Designing an antibody against a DUF4351 domain-containing protein

The target is a DUF4351 domain-containing protein from Desulfuromonadaceae: MKHLTRFGILRLQFLQSCKPELLQEMQHAGALEDHLVSSQRSAEWELDQLIFAGMEEEEAELFILNEYIMA

The starting antibody Fv, with VH and VL each numbered sequentially, is: VH: EVQLVESGGGLVQPGGSLRLSCAASGFTFSSSIMHWVRQAPGKGLEWVASIIISFGITSYADSVKGRFTISADTSKNTAYLQMNSLRAEDTAVYYCARATYKGFDYWGQGTLVTVSS VL: DIQMTQSPSSLSASVGDRVTITCRASQSIYRYLAWYQQKPGKAPKLLIYSYDDLESGVPSRFSGSRSGTDFTLTISSLQPEDFATYYCQQYSSLPITFGQGTKVEIK

Computed backbone of the complex, before any changes:
């Protein structure tokens, strides 16, 4: 498994716990690593944009978790 | 496929107003970050405005602040740039673009605004 | 505001040459640097994002690198279709800023 940052690890953990069939589909398609990397990079960049725009950090993180991790 | 199509450009007198539209398709518009970028004839790229659509948070370049308003209508998957108090230096091709962690990955074809007396 | 200083403003090179364009950010932009190609009458086209990631469909002769706040676009073997103007862009924070552009002319 390629090195993942926090949001990538959280996405994997969520898929394992809550969407195991989707996880298995991505594994069979050879698409899981790309999905996890894309999810973490989207979450990281957009979190920075929201914080820069003045959103409180905890509020921004909750939105990002719902948008990219727990989707 | 992602598509962005600008419209609403044209010839306008100084002090006039114009509204540009950016019709979007092929992605989830309501959670997107959209930008307007302009390019004067023979010149470089200049960022104009942005909107974080989920929260309605807008930002503007100093050169247009107070005169231009960016907005979005999620029911029509369309972003707008309302341009008031137009000046000759606002003459440019106006592009809309989508921003992601990949930068501005999709751009429209541009719409020309000419401000001339 | 983050200033993007791009050099050179223009260059002329032969087919097959190695071409290097540089861009300096006035402060940290982390990895959020993109390179665009623009041909006359067309919208900019994304080449490279996150300073060294190649966009889908872009030829492998294009590459990007970073040293601190100094960023480089390299074309390893210039082709006739690479005649264009190139822009760097920071997309870390507002206001979004671009370099002034580099016009590449093919001899």
């Amino acid at each position: 498994m390629k090195h993942l940052t926090r949001f990538g690890i959280l996405r994997l953990q969520f898929l394992q716990s809550c969407k195991p069939e989707l996880l298995q589909e991505m594994q069979h398609a050879g698409a899981l690593e790309d999905h996890l990397v894309s999810s973490q990079r989207s979450a990281e960049w957009e979190l920075d944009q929201l914080i820069f725009a003045g959103m409180e950090e905890e509020e921004a993180e909750l939105f990002i978790l719902n948008e990219y991790i727990m989707a | 496929e992602v598509q962005l199509v600008e419209s609403g450009g044209g010839l306008v007198q100084p002090g006039g107003s114009l509204r540009l539209s950016c019709a979007a398709s092929g992605f989830t518009f309501s959670s997107s970050i959209m930008h307007w970028v302009r390019q004067a004839p023979g010149k470089g790229l200049e960022w104009v405005a942005s909107i974080i659509i989920s929260f309605g948070i807008t930002s503007y370049a100093d050169s247009v602040k107070g005169r231009f308003t960016i907005s979005a209508d999620t029911s029509k998957n369309t972003a707008y740039l309302q341009m008031n108090s137009l000046r000759a230096e606002d003459t440019a091709v106006y592009y809309c673009a989508r921003a992601t962690y990949k930068g501005f990955d999709y751009w429209g074809q541009g719409t020309l605004v000419t401000v001339s007396s | 505001d983050i200033q993007m200083t791009q050099s050179p403003s223009s260059l002329s090179a032969s087919v097959g040459d190695r071409v290097t364009i540089t861009c300096r950010a006035s402060q940290s932009i982390y990895r959020y640097l993109a390179w665009y190609q623009q041909k006359p009458g067309k919208a900019p086209k994304l080449l490279i994002y996150s300073y060294d990631d190649l966009e889908s469909g872009v030829p492998s002769r294009f590459s990007g690198s970073r040293s601190g706040t100094d960023f480089t676009l390299t074309i390893s073997s210039l082709q006739p279709e690479d005649f264009a103007t190139y822009y760097c862009q920071q997309y870390s924070s507002l206001p979004i800023t671009f370099g002034q552009g580099t016009k590449v002319e093919i001899k």

All structures and binding effects described here are inferred by computation, and none has been observed in an experiment.

1. The candidate is VH Y101L with VL L94W. In the starting design, VH Y101 in CDR-H3 lies against the target's R41, S42 and W45, while VL L94 in CDR-L3 touches target F52. Predicted affinity is much lower, and the start remains the incumbent. No reliable pose emerges. Leucine may be a poor substitute for a broad ring, or tryptophan may be too bulky beside F52, but the two effects cannot be separated.

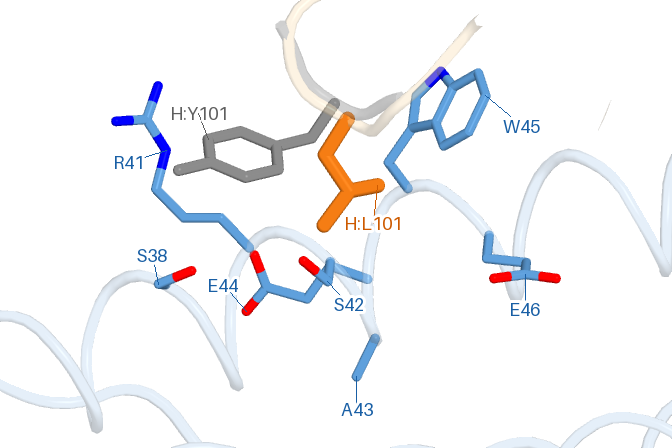
VH Y101L, laid onto the earlier design's pose near target R41, S42 and W45, with the old side chain gray, the new one orange and target residues blue. Only one of the repeated predictions is pictured each time, with dashes for its possible hydrogen bonds; the text counts only contacts that most of the models share.

2. VL S93M replaces a small CDR-L3 serine that rests against target F52. The edit is predicted to strengthen binding, so this candidate becomes the incumbent. Methionine touches the same residue, and its longer, flexible, nonpolar side chain probably covers the aromatic ring better than serine can.

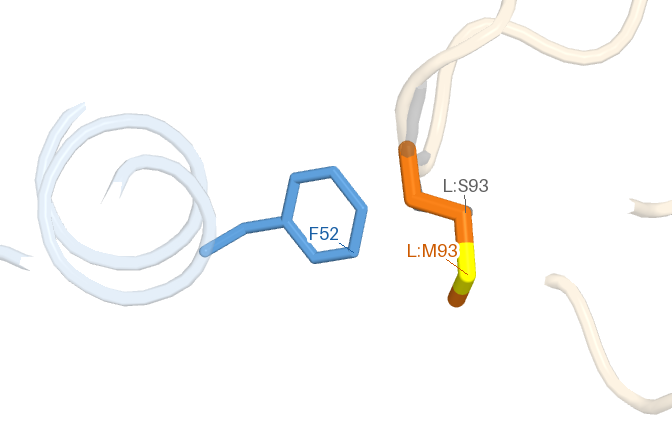
VL S93M beside target F52.

3. VH I52R puts a charge in CDR-H2, where isoleucine contacts target L50. The candidate is expected to be a weaker binder and is set aside. Arginine forms a salt bridge with target E46, while VH Y101 reaches target S38 and VL Y32 hydrogen-bonds to target D48. However, the L50 contact goes, and VH S31, I33 and S54 let go of target E67, Q49 and F63, respectively. In these surroundings, fitting the arginine seems to cost more than it returns.

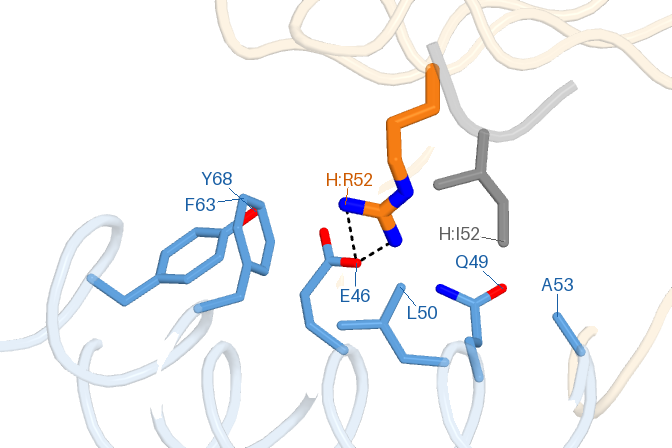
VH I52R among target E46, Q49, L50 and F63.

4. VL S92H edits a CDR-L3 residue whose backbone hydrogen-bonds to target Q49. The result is a predicted loss, and the incumbent stays. Histidine preserves that bond and adds contact with target F52, but VL L94 loses its own hold on F52. The new ring may simply displace a useful neighbor.

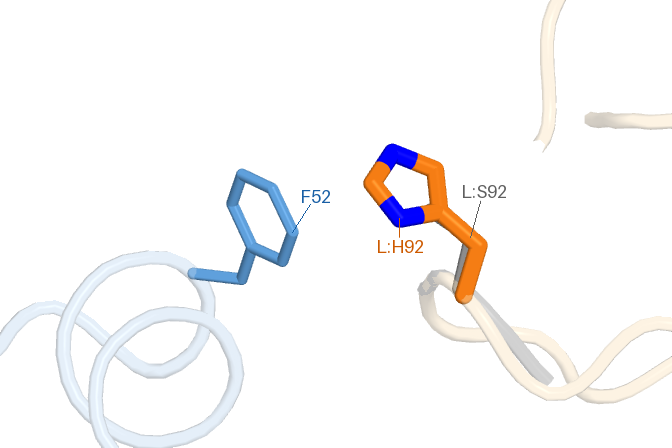
VL S92H next to target F52.

5. Next comes VL Y32L/S50E. Y32 in CDR-L1 sits against target W45, and S50 in CDR-L2 hydrogen-bonds to target R41. The pair is predicted to diminish binding sharply and is dropped. Glutamate looks like a natural partner for R41, but the complex cannot be modelled with confidence. Losing the aromatic ring beside W45 is a plausible cause, as is crowding a second acid near VL D53, which already pairs with R41.

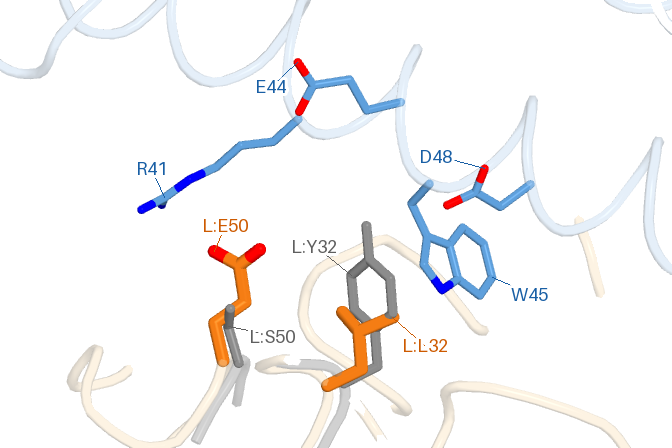
VL Y32L/S50E with target R41, E44, W45 and D48.

6. This candidate combines VH S31D/Y101F with VL R31I. VH S31 in CDR-H1 hydrogen-bonds to target E67, VH Y101 covers target R41, S42 and W45, and VL R31 in CDR-L1 sits near the like-charged R41. Predicted affinity is lower, so none of the edits is kept. Phenylalanine retains the tyrosine's partners, and isoleucine makes no lasting contact. Aspartate places a negative charge against E67, making repulsion the likeliest explanation, though that edit is not tested alone.

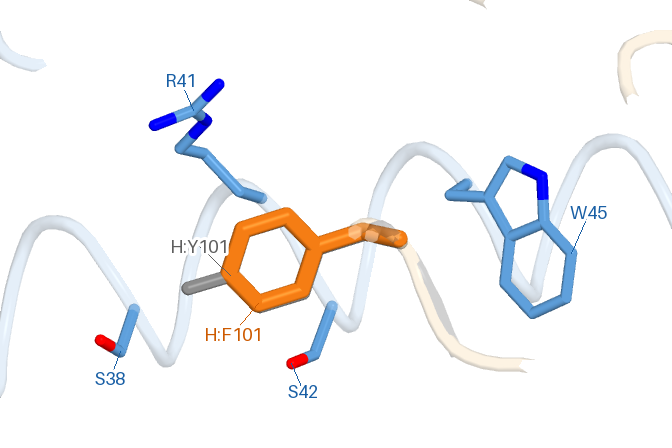
VH Y101F against target S38, R41, S42 and W45.

7. VH I52P/A99P is paired with VL L94Y. The original residues touch target L50, W45 and F52, respectively. A large predicted loss follows, leaving the incumbent in place. There is no trustworthy pose to inspect. Proline restricts the backbone and removes an amide hydrogen, so placing it in both CDR-H2 and CDR-H3 could distort those loops. The tyrosine's share is unknown.

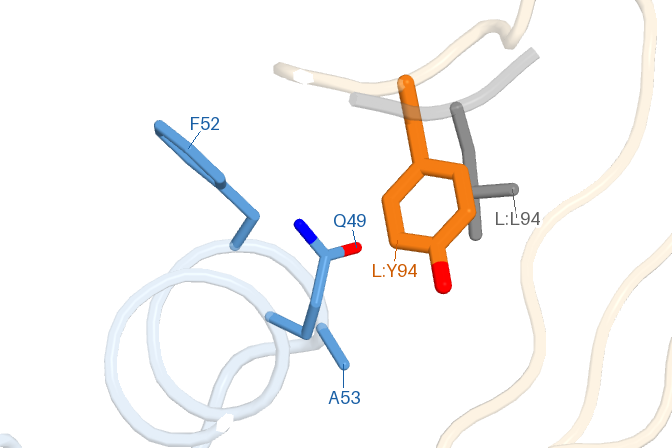
VL L94Y near target Q49, F52 and A53.

8. Here VH Y101W joins VL Y32R/Y49F. VH Y101 and VL Y32 both contact target W45, with Y101 also covering R41 and S42, while the framework residue VL Y49 only grazes R41. The candidate is expected to be a far weaker binder and is discarded. Its placement on the target is uncertain. Replacing both tyrosines around W45, one with a larger ring and one with a charge, may spoil the fit there.

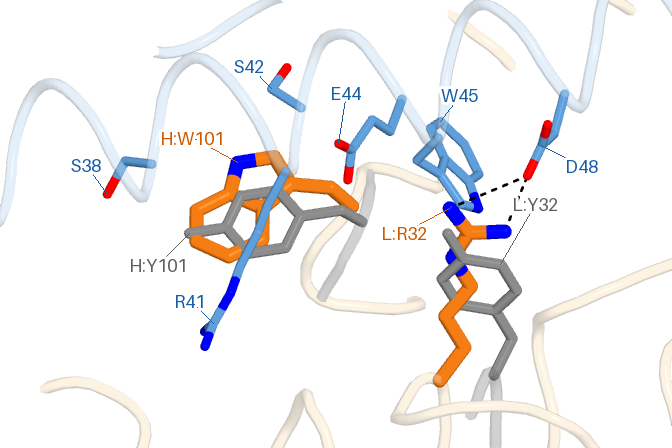
VH Y101W and VL Y32R around target R41, S42, W45 and D48.

9. VH S31K swaps the serine that hydrogen-bonds to target E67 for a positive residue. Predicted affinity is essentially unchanged, and the incumbent is retained. Lysine lies along E67 and forms a salt bridge with it, while VL L94 slips off target F52. The bridge may be worth little more than the hydrogen bond it replaces, or the lost contact may cancel its benefit.

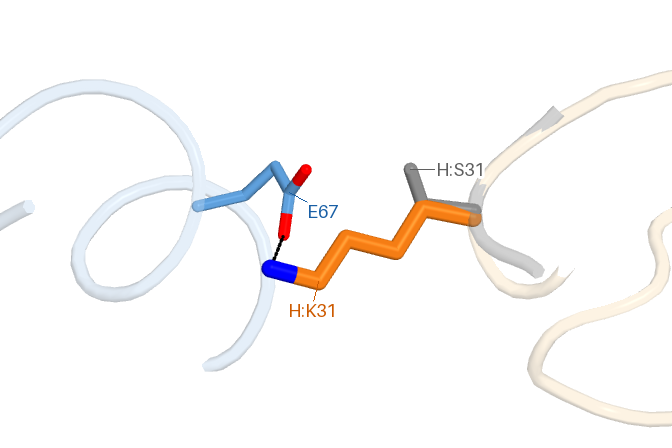
VH S31K beside target E67.

10. The edits are VL Y30K/S92H. Y30 in CDR-L1 has no stable contact with the target, and S92 makes its backbone hydrogen bond to target Q49. Together they are predicted to boost binding, and both enter the new incumbent. Lysine forms a salt bridge with target D48. Histidine behaves as in candidate 4, keeping the Q49 bond and touching target F52 as VL L94 loses it. Since S92H alone was a predicted loss, Y30K makes the difference, probably by giving an idle position a charged partner.

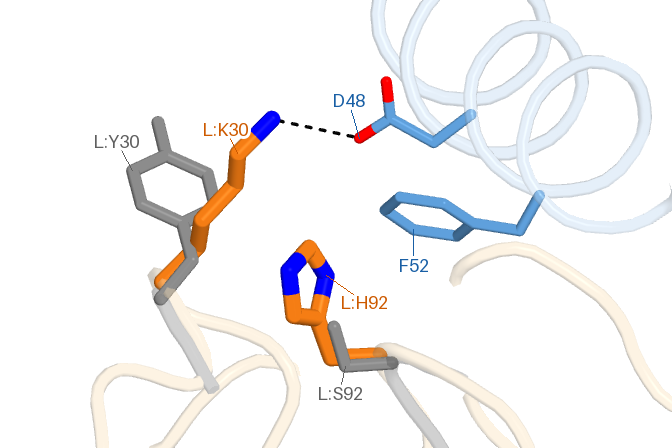
VL Y30K/S92H with target D48 and F52.

11. VH I52R is now combined with VL R31N. The isoleucine contacts target L50, and VL R31 remains close to the positive target R41. The combination is predicted to weaken binding and is not carried forward. VH R52 bridges to target E46 and touches F63, but the L50 contact disappears, as does that of VH I33 with target Q49. Asparagine finds no steady partner. Removing the apparent repulsion does not seem enough to offset the trade in CDR-H2.

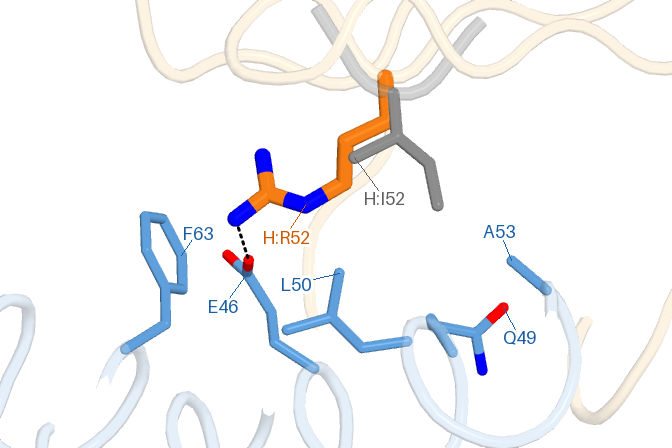
VH I52R near target E46, Q49, L50 and F63.

12. VL Y32I/M93L places branched aliphatic residues where tyrosine meets target W45 and methionine meets target F52. Predicted affinity is far lower, and the incumbent holds. Both new residues keep the same partners, so the contacts alone do not explain the drop. Shape may matter more than greasiness here, and every candidate that replaces VL Y32 has fared badly, though always with other edits present.

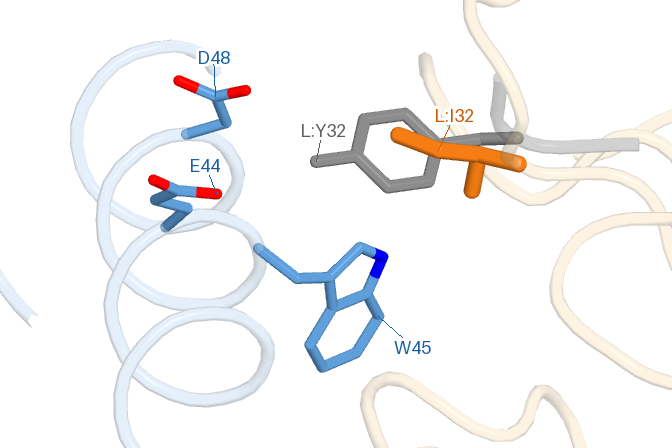
VL Y32I beside target E44, W45 and D48.

13. This candidate brings together VH I52R/F55I and VL L94F. In CDR-H2, I52 touches target L50, and F55 covers target L50, M55 and F63. VL L94 has no steady contact in the incumbent. The outcome is a predicted gain, and all three edits are carried forward. VH R52 now forms salt bridges with both E46 and E67 on the target and lies against F63, which VH I55 also touches. VL F94 settles against target Q49, F52 and A53. Elsewhere, VH I57 picks up target M55, VH Y101 reaches S38 and the VL Y91 backbone bonds to Q49, although VH I33 loses Q49. The smaller residue at VH 55 may give arginine the room it lacked in candidates 3 and 11, but the new VL ring could matter as much.

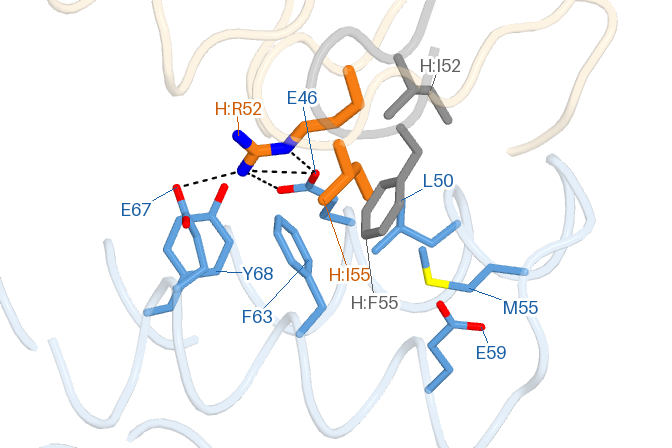
VH I52R/F55I among target E46, L50, M55, F63 and E67.

14. VH S31R/I57Y enlarges a serine that now only brushes target E67 and a CDR-H2 isoleucine that touches target M55. Predicted affinity is about the same, so neither edit is adopted. Arginine makes a salt bridge with E67 and hydrogen-bonds to its backbone. Tyrosine contacts M55 and A53 and bonds to the A53 backbone. Meanwhile, VH R52 packs less against target E46, VL H92 loses its bond to Q49, and VL F94 leaves F52. The gains and losses appear to cancel.

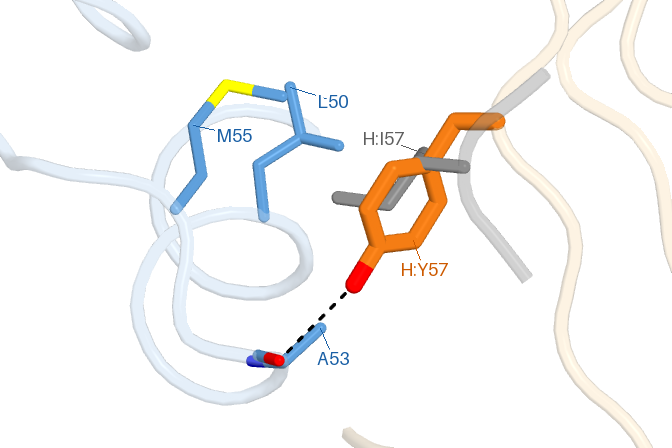
VH I57Y near target L50, A53 and M55.

15. VL Y49H alters the framework tyrosine that just skims target R41. No real change in binding is predicted, and the incumbent stands. Histidine is equally marginal in its contact with R41, suggesting that this position contributes little.

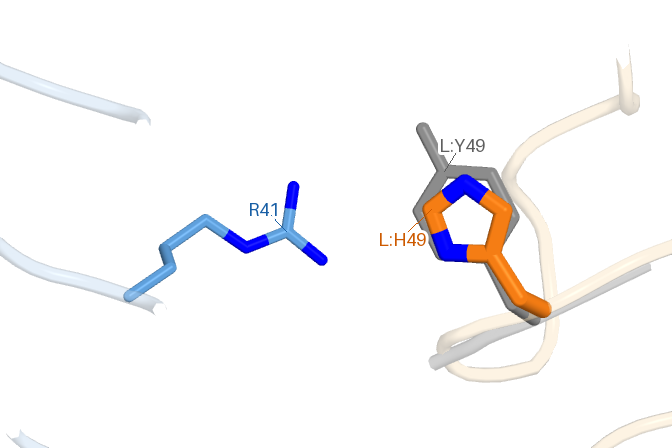
VL Y49H near target R41.

The best design overall is candidate 13, which carries VH I52R/F55I and VL Y30K/S92H/S93M/L94F. It is expected to be a much stronger binder than the start, and its interface is modelled with confidence.

Its sequence is: VH: EVQLVESGGGLVQPGGSLRLSCAASGFTFSSSIMHWVRQAPGKGLEWVASIRISIGITSYADSVKGRFTISADTSKNTAYLQMNSLRAEDTAVYYCARATYKGFDYWGQGTLVTVSS VL: DIQMTQSPSSLSASVGDRVTITCRASQSIKRYLAWYQQKPGKAPKLLIYSYDDLESGVPSRFSGSRSGTDFTLTISSLQPEDFATYYCQQYHMFPITFGQGTKVEIK

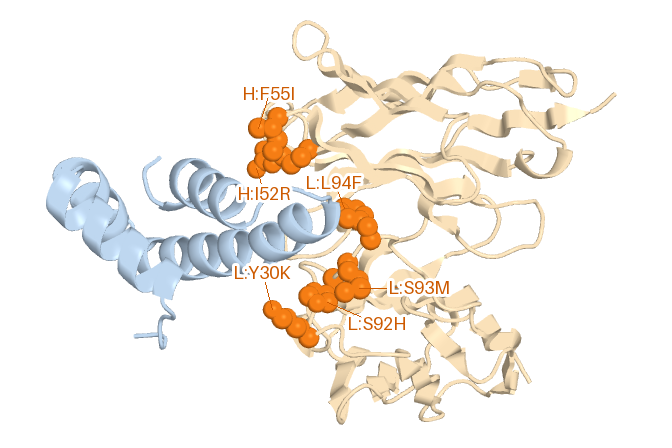
The whole final complex, with the target pale blue, the binder pale orange and side chains that differ from the start shown as orange spheres.

What the predictions favor on this mostly helical site is aromatic and nonpolar cover for the target's exposed rings. Target W45 is held by VH I33 and Y101 and VL Y32 and Y91, and the best designs keep those tyrosines. Target F52 suits methionine at VL 93, joined in the final design by H92 and F94, while the backbones of VL 91 and 92 bond to target Q49. Isoleucines at VH 55 and 57 cover target F63 and M55.

The target's acids favor well-placed positive side chains: lysine at VL 30 for D48, and arginine at VH 52 for E46 and E67, the latter paying off only alongside VH F55I and VL L94F. Target R41 is met by the polar VL S50 and acidic VL D53. A positive residue at VH 31 brings no predicted gain, nor do the candidates that remove VL R31. The predictions argue against an acid facing E67, prolines at VH 52 and 99, and replacing VL Y32 or resizing VH Y101, although each of these warnings comes from edits made in combination.